# Mutational analysis of a nanobody against bacterial acyl carrier protein

Target, acyl carrier protein: MSDLKYELKKLIIEECEKDCKIEDIKDDEPLFGPDSVLELDSMDALQISMAIHKKYGLKTTDSKELRKIMESINTMEEYLRNNA

Starting nanobody (VHH): QVQLQESGGGLVQPGGSLRLSCAASGFPISFHNMSWVRQAPGEGREWVSYIIVILDLKYYADSVKGRFTIARDNVKNTLYLLMDSLKSDDTAVYYCARKTRSTGGYTDVDGADVWGQGTQVTVSS

Here is the predicted structure of the unmutated complex.
């Protein structure tokens, strides 16, 4: 697992106050929806977006863009590597 | 006061269409997962659709997939259910609900903390 993927999993657990371990989050599984382990909701998505902005300086609030970025850890990593 | 108010129900022929509205007040829907749940006469409540509002990410029960569309308007703070190709089996009271942040399962009908009063949809020849 890359250092960035590890940091993203840690960020999600901490910002959303989840009671799970980093190793419980798979890189390619959905972060949202009925198939996700984390059971993230709309407020969690907002909090993650704000944390990414604070930590990496990236600014996006468009729903369509956020949906693509937040599909999985892999898509979040790809976004950050291409834009940070 | 936190409230949800449904409207747009009515009597329609099989194959017809309806648009339900759910006006939310006292909270912004964009911070929540929102859902539609229905209850037919003599039946338990059935999850119909939900939306992760900030992402516009939508899910449907198999019984309505392809016929119903959930939508939202964050400016009007309103949730919609667009129902096409209606069947007699769709006859029910339809409720708008706000998903509780602390309960499990996105499709758990008991996992909502704010409910509307419901709007009756009747599909009959």
């Amino acid at each position: 697992m890359s250092d960035l993927k590890y940091e993203l999993k840690k960020l999600i657990i901490e910002e959303c106050e989840k009671d799970c371990k980093i190793e419980d989050i798979k890189d390619d599984e959905p972060l949202f929806g009925p198939d996700s382990v984390l059971e993230l909701d709309s407020m969690d998505a907002l909090q993650i977006s704000m944390a990414i902005h604070k930590k990496y300086g990236l600014k996006t609030t468009d729903s369509k863009e956020l949906r693509k970025i937040m599909e999985s850890i892999n898509t979040m990593e790809e976004y950050l590597r291409n834009n940070a | 006061q936190v409230q949800l108010q449904e409207s747009g129900g009515g009597l329609v022929q099989p194959g017809g269409s309806l648009r339900l509205s759910c006006a939310a007040s006292g909270f912004p829907i964009s911070f929540h997962n929102m859902s539609w749940v229905r209850q037919a006469p003599g039946e338990g409540r059935e999850w119909v659709s939900y939306i992760i509002v900030i992402l516009d990410l939508k899910y449907y029960a198999d019984s309505v997939k392809g016929r119903f569309t959930i939508a939202r308007d964050n400016v009007k703070n309103t949730l919609y259910l667009l129902m096409d190709s209606l069947k007699s089996d769709d006859t029910a009271v339809y409720y708008c609900a706000r998903k509780t942040r602390s309960t499990g399962g996105y499709t758990d009908v008991d996992g909502a903390d704010v409910w509307g009063q419901g709007t009756q949809v009747t599909v009959s020849s």

The site comprises the target's loop residues F32, G33, P34 and E39 to D41, the helical stretch S42 to Q47, and the helical residues S63, L66 and R67. It mixes acidic side chains with hydrophobic ones, and all three CDRs of the starting binder contact it. Numbering is sequential along each chain and follows no antibody scheme.

Each round mutates the baseline, meaning the best design so far, and is compared with it. All structures, gains, losses and neutral effects described here are computed rather than measured.

## The acidic patch and flanking aromatic contacts

Round 1 tests R101N in CDR3, and computed binding goes down sharply. In the baseline, binder R101 forms salt bridges with target D41 and D44 and lies against D41 and M43. The variant has no reliable bound pose. Asparagine is short and neutral, so it probably cannot replace a long cation spanning these carboxylates.

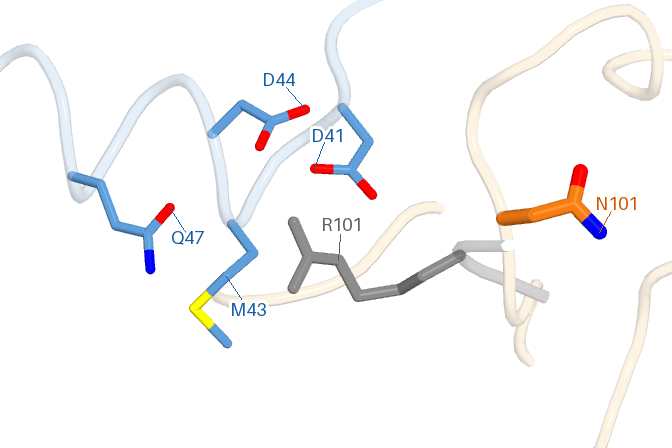
R101N is shown with the old side chain in gray, the new one in orange, and target D41, M43, D44 and Q47 in blue. In every panel, a dashed line is a polar contact in that particular model; some don't hold up in repeat predictions, and the text doesn't count them.

Round 2 introduces Y59F in CDR2, which leaves predicted binding about the same. Either ring rests on target G33 and P34, suggesting that the hydroxyl adds little at this loop. The baseline keeps Y59.

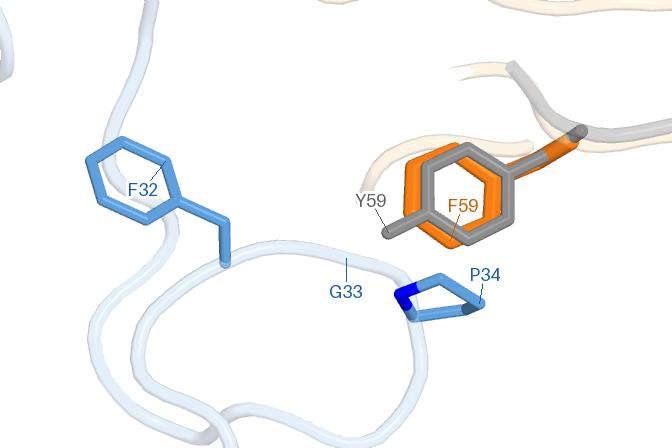
Y59F is shown beside target F32, G33 and P34.

In round 3, D56G/R101K is far inferior by the score. The baseline has a hydrogen bond from the binder's D56 backbone to target R67, along with the R101 salt bridges, whereas the variant cannot be placed with confidence. Lysine keeps the charge but lacks arginine's broad hydrogen-bonding group, and glycine may loosen CDR2. Either mutation, or both, could be responsible.

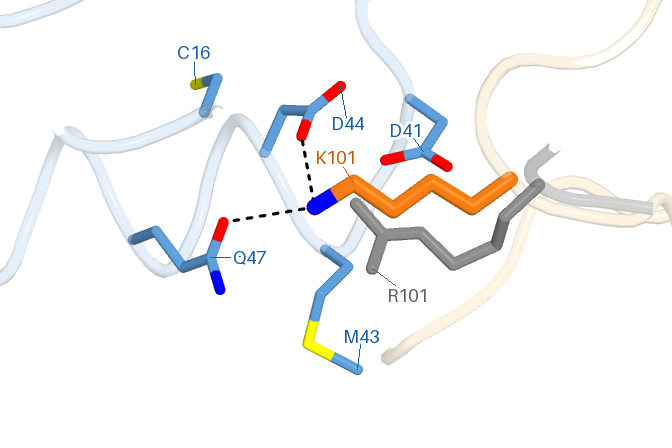
R101K is shown with target C16, D41, M43, D44 and Q47.

Round 4 combines F31Y/Y59F and is roughly neutral by the score. Like F31, the binder's new Y31 contacts target M43 and L46 and shares a main-chain hydrogen bond with M43. Binder F59 again covers target G33 and P34. Both positions appear to accept either ring, and neither mutation is retained.

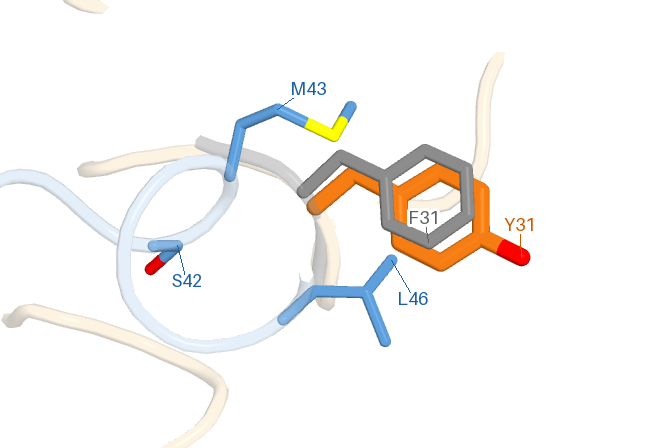
F31Y is shown next to target S42, M43 and L46.

Round 5, F31S, is predicted to impair binding severely. The binder loses the CDR1 ring that lay against target M43 and L46, and no dependable pose emerges. Since tyrosine is tolerated here, the likely requirement is a large nonpolar surface, which serine cannot offer these hydrophobic residues.

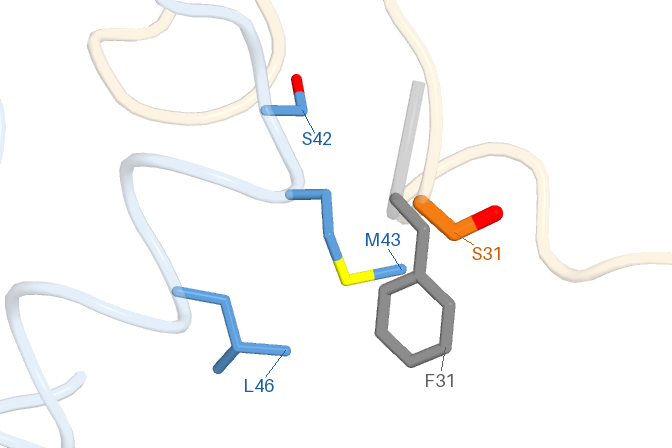
F31S is overlaid on the earlier design's pose, with target S42, M43 and L46.

## The helical face and its edges

In round 6, I54V/G104N is superior by the score and becomes the baseline. Binder V54 keeps the isoleucine's backbone hydrogen bonds to target S42 and S63 and its packing against S42 and L46. Binder N104, like the glycine before it, only grazes target E39. These unchanged contacts do not explain the gain, and neither mutation can be credited alone.

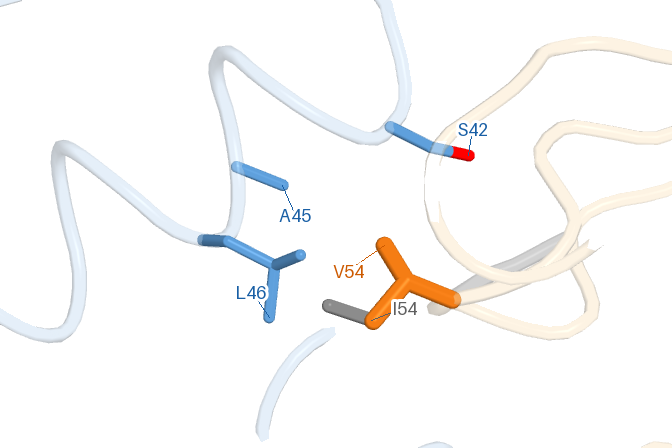
I54V is shown with target S42, A45 and L46.

Round 7 tests N33T, and computed binding holds about level. Binder N33 lies against target D41 and hydrogen-bonds to S42, while threonine hardly reaches either. Elsewhere, binder I52 gains contact with D41, and binder Y106 loses its contacts with target G33 and P34. The asparagine's interactions seem dispensable or compensated, but the baseline keeps N33.

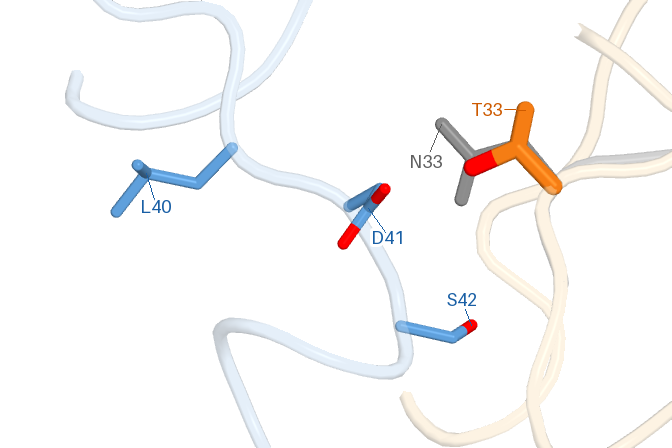
N33T is shown near target L40, D41 and S42.

With D56E in round 8, computed binding goes down steeply. Binder D56 contacts target R67 through its backbone, and the glutamate variant yields no trustworthy pose. That contact alone does not explain why a mutation that preserves charge costs so much. The shorter aspartate may help shape the CDR2 turn.

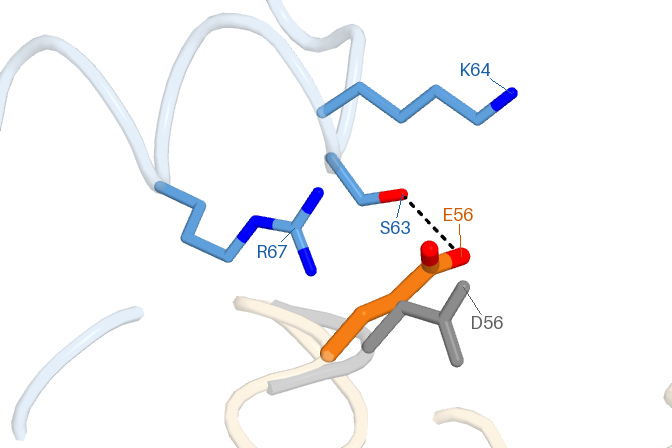
D56E is shown with target S63, K64 and R67.

Round 9, R101Y, is far inferior by the score. The salt bridges to target D41 and D44 and the packing against M43 give way to an uncertain pose. Tyrosine supplies bulk without positive charge. Together with the earlier variants, this suggests that the patch favors arginine's combination of charge, reach and shape.

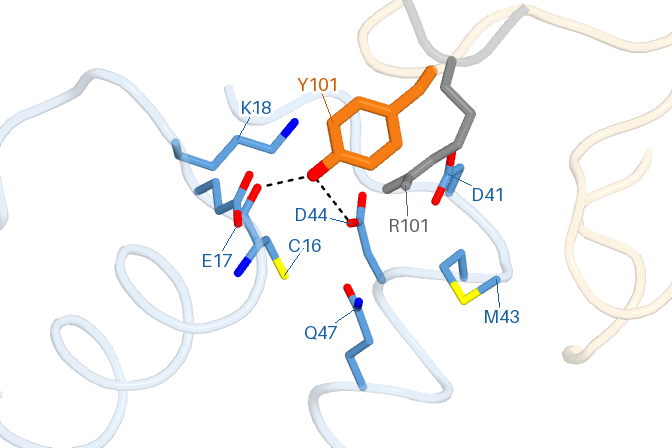
R101Y is shown among target residues including D41, M43, D44 and Q47.

In round 10, L55F is predicted to impair binding. Phenylalanine keeps leucine's contacts with target F32, A45, L66 and R67, including the backbone hydrogen bond to R67. However, binder V54 and framework R72 both lose their hydrogen bonds to target S63. The larger, rigid ring may fit this hydrophobic pocket only by shifting its neighbors.

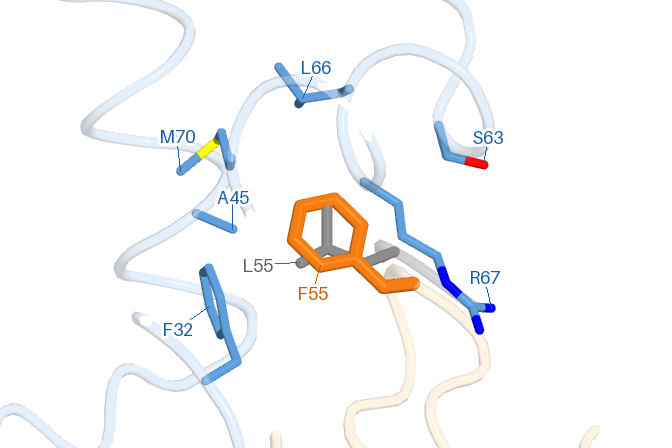
L55F is shown with target F32, A45, S63, L66, R67 and M70.

## The surroundings of target S42

Round 11 introduces H32F in the binder's CDR1, and computed binding goes up, making this the new baseline. The backbone hydrogen bond from H32 to target S42 disappears, and phenylalanine only brushes that residue. The binder's S30 backbone now bonds to S42, while its N33 and V53 each give up a bond there and its Y106 loses one to target G33. With so little direct contact, the ring may act by changing how CDR1 is packed.

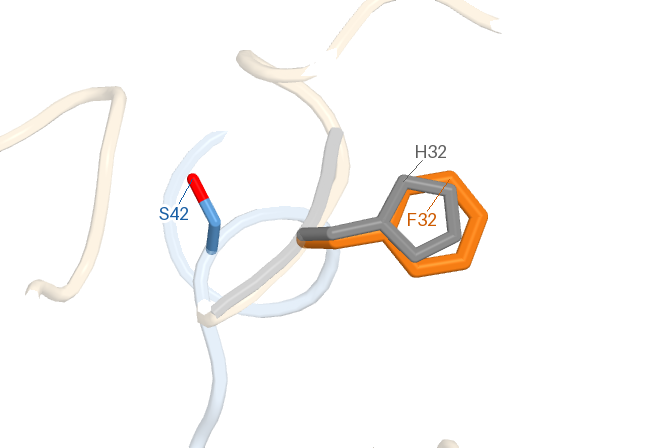
Binder H32F is shown beside target S42.

Round 12 changes the same binder position with F32D, which is far inferior by the score. Binder residues 32, 33 and 53 recover hydrogen bonds to target S42, and I52 gains contact with target D41. Meanwhile, binder S30 loses its bond to S42, and F31 loses both its packing and its main-chain bond with target M43. A carboxylate near this acidic surface may disturb CDR1 at a cost that the recovered bonds cannot offset.

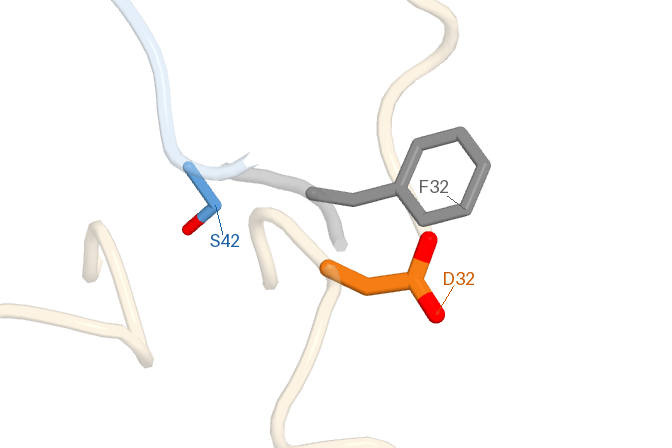
Binder F32D is shown beside target S42.

In round 13, the binder mutations F32R/L57I are predicted to impair binding. Hydrogen bonds to target S42 return at binder residues 32, 33 and 53 while the one from S30 is lost, and I57 rests on target R67 as leucine did. The result fits a preference for a nonpolar ring at binder position 32, although L57I may contribute.

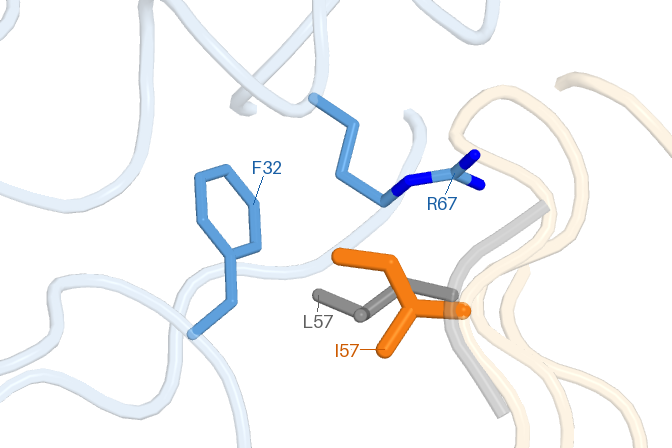
L57I is shown with target F32 and R67.

Round 14 pairs V53G/N104R, and computed binding goes down substantially. Binder G53 makes a backbone hydrogen bond to target S42, which valine scarcely contacted, and residue 104 trades a marginal contact with target D19 for one with E39. Binder V54 and Y106 gain contacts with target A45 and G33, respectively, but binder R72 loses its bond to S63. Glycine might make CDR2 too flexible, though its effect cannot be separated from that of N104R.

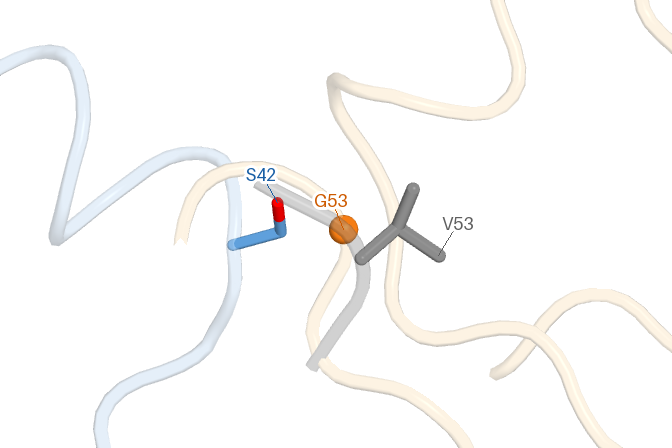
V53G is shown next to target S42.

## The hydrophobic pocket and adjacent loop

Round 15, L57F, is inferior by the score. Leucine contacts target R67, and the ring extends this to target F32 and M70. Binder F32 and V53 gain hydrogen bonds to target S42, and binder N33 gains one to L40. However, the binder's S30 bond to S42 is lost, as are its V54 and R72 bonds to S63. As with L55F, extra bulk appears to pull the binder away from S63.

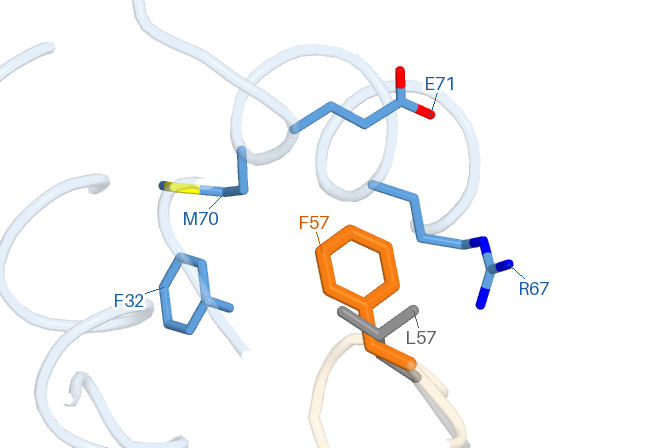
L57F is shown with target F32, R67, M70 and E71.

In round 16, L55Q is predicted to impair binding greatly. Leucine sits among target F32, A45, L66 and R67, whereas the glutamine variant has no well-defined pose. Burying a polar amide there is probably costly. Alongside L55F, this suggests that the pocket selects for both size and hydrophobicity.

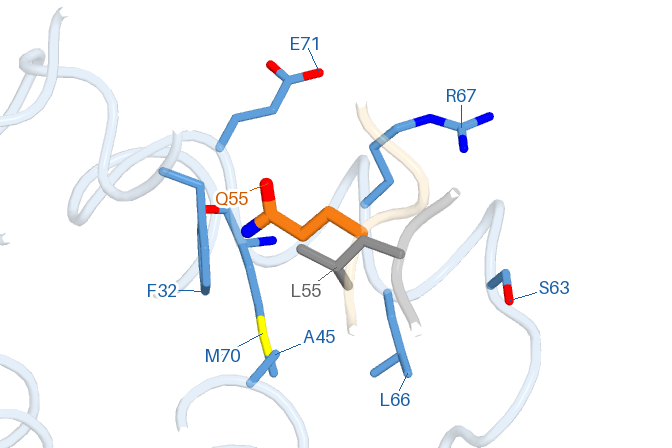
L55Q is overlaid on the earlier design's pose, with target residues including F32, A45, L66 and R67.

Round 17 tests Y106S in CDR3, which is predicted to improve binding and is carried forward. By this stage the tyrosine only skims target E39, and serine makes no consistent contact with the target. Direct contacts therefore do not explain the gain. Removing a large, little-used ring may let CDR3 settle more favorably.

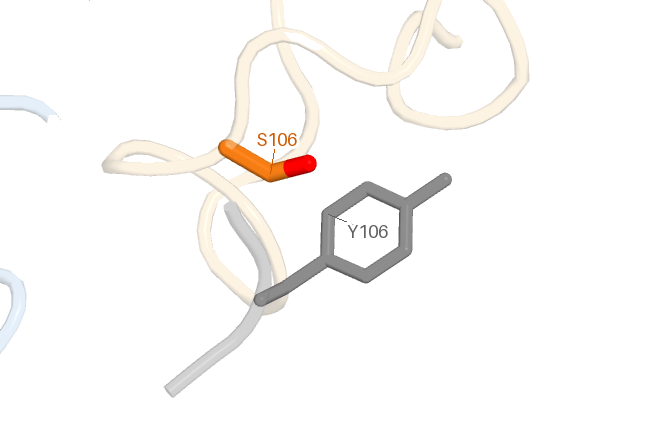
Y106S is shown with the old binder overlaid on the new pose and no target residue near enough to draw.

In round 18, N33Y/D56W is far inferior by the score. In the baseline, binder N33 contacts target D41 and the S42 backbone, and the binder's D56 backbone bonds to target R67. With large aromatics at both positions, no reliable complex is predicted. Crowding or a distorted CDR2 turn is plausible, but the effects of the two mutations cannot be told apart.

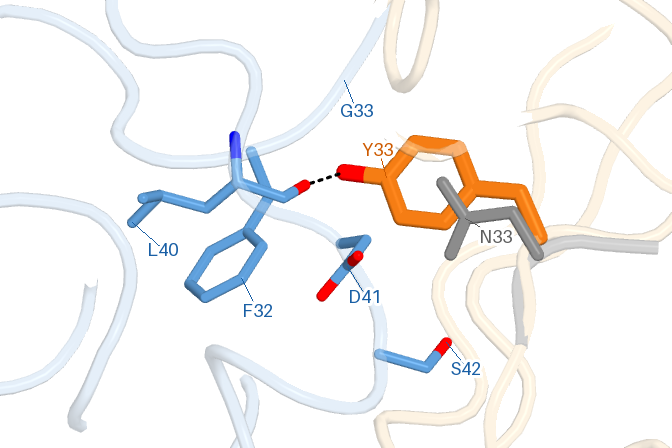
N33Y is shown with target F32, G33, L40, D41 and S42.

## The interface as a whole

The best design is the baseline from round 17, carrying H32F/I54V/G104N/Y106S. It is far superior to the starting nanobody by the score, and its interface is predicted with confidence.

Final nanobody: QVQLQESGGGLVQPGGSLRLSCAASGFPISFFNMSWVRQAPGEGREWVSYIIVVLDLKYYADSVKGRFTIARDNVKNTLYLLMDSLKSDDTAVYYCARKTRSTNGSTDVDGADVWGQGTQVTVSS

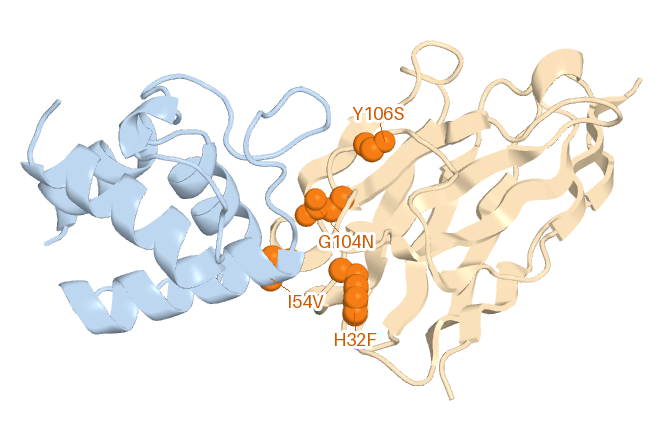
The final complex is shown with the target in pale blue, the binder in pale orange, and the side chains that differ from the start as orange spheres.

The predictions favor a binder anchored by R101, F31 and L55. Position 101 calls for arginine to pair with target D41 and D44, position 31 for an aromatic ring over target M43 and L46, and position 55 for a leucine-sized hydrophobe among target F32, A45, L66 and R67. Binder D56 is also best kept, since every variant that changes it fares much worse, although only D56E tests it alone.

Around these anchors, the favored binder has phenylalanine at 32 and a small serine at 106, neither making much direct contact. It also carries the jointly introduced V54 and N104, with N104 hydrogen-bonding to target D41 and the E39 backbone in the final model. Binder position 59 accepts tyrosine or phenylalanine against target G33 and P34.

The predictions disfavor neutral replacements for binder R101, small or polar substitutes for the hydrophobic surfaces at 31 and 55, and charge at 32, most clearly aspartate. They also disfavor larger rings at 55 and 57, which come with the loss of hydrogen bonds to target S63. On this target, added contacts do not by themselves raise computed binding, and preserving the fit of the existing anchors appears to matter more.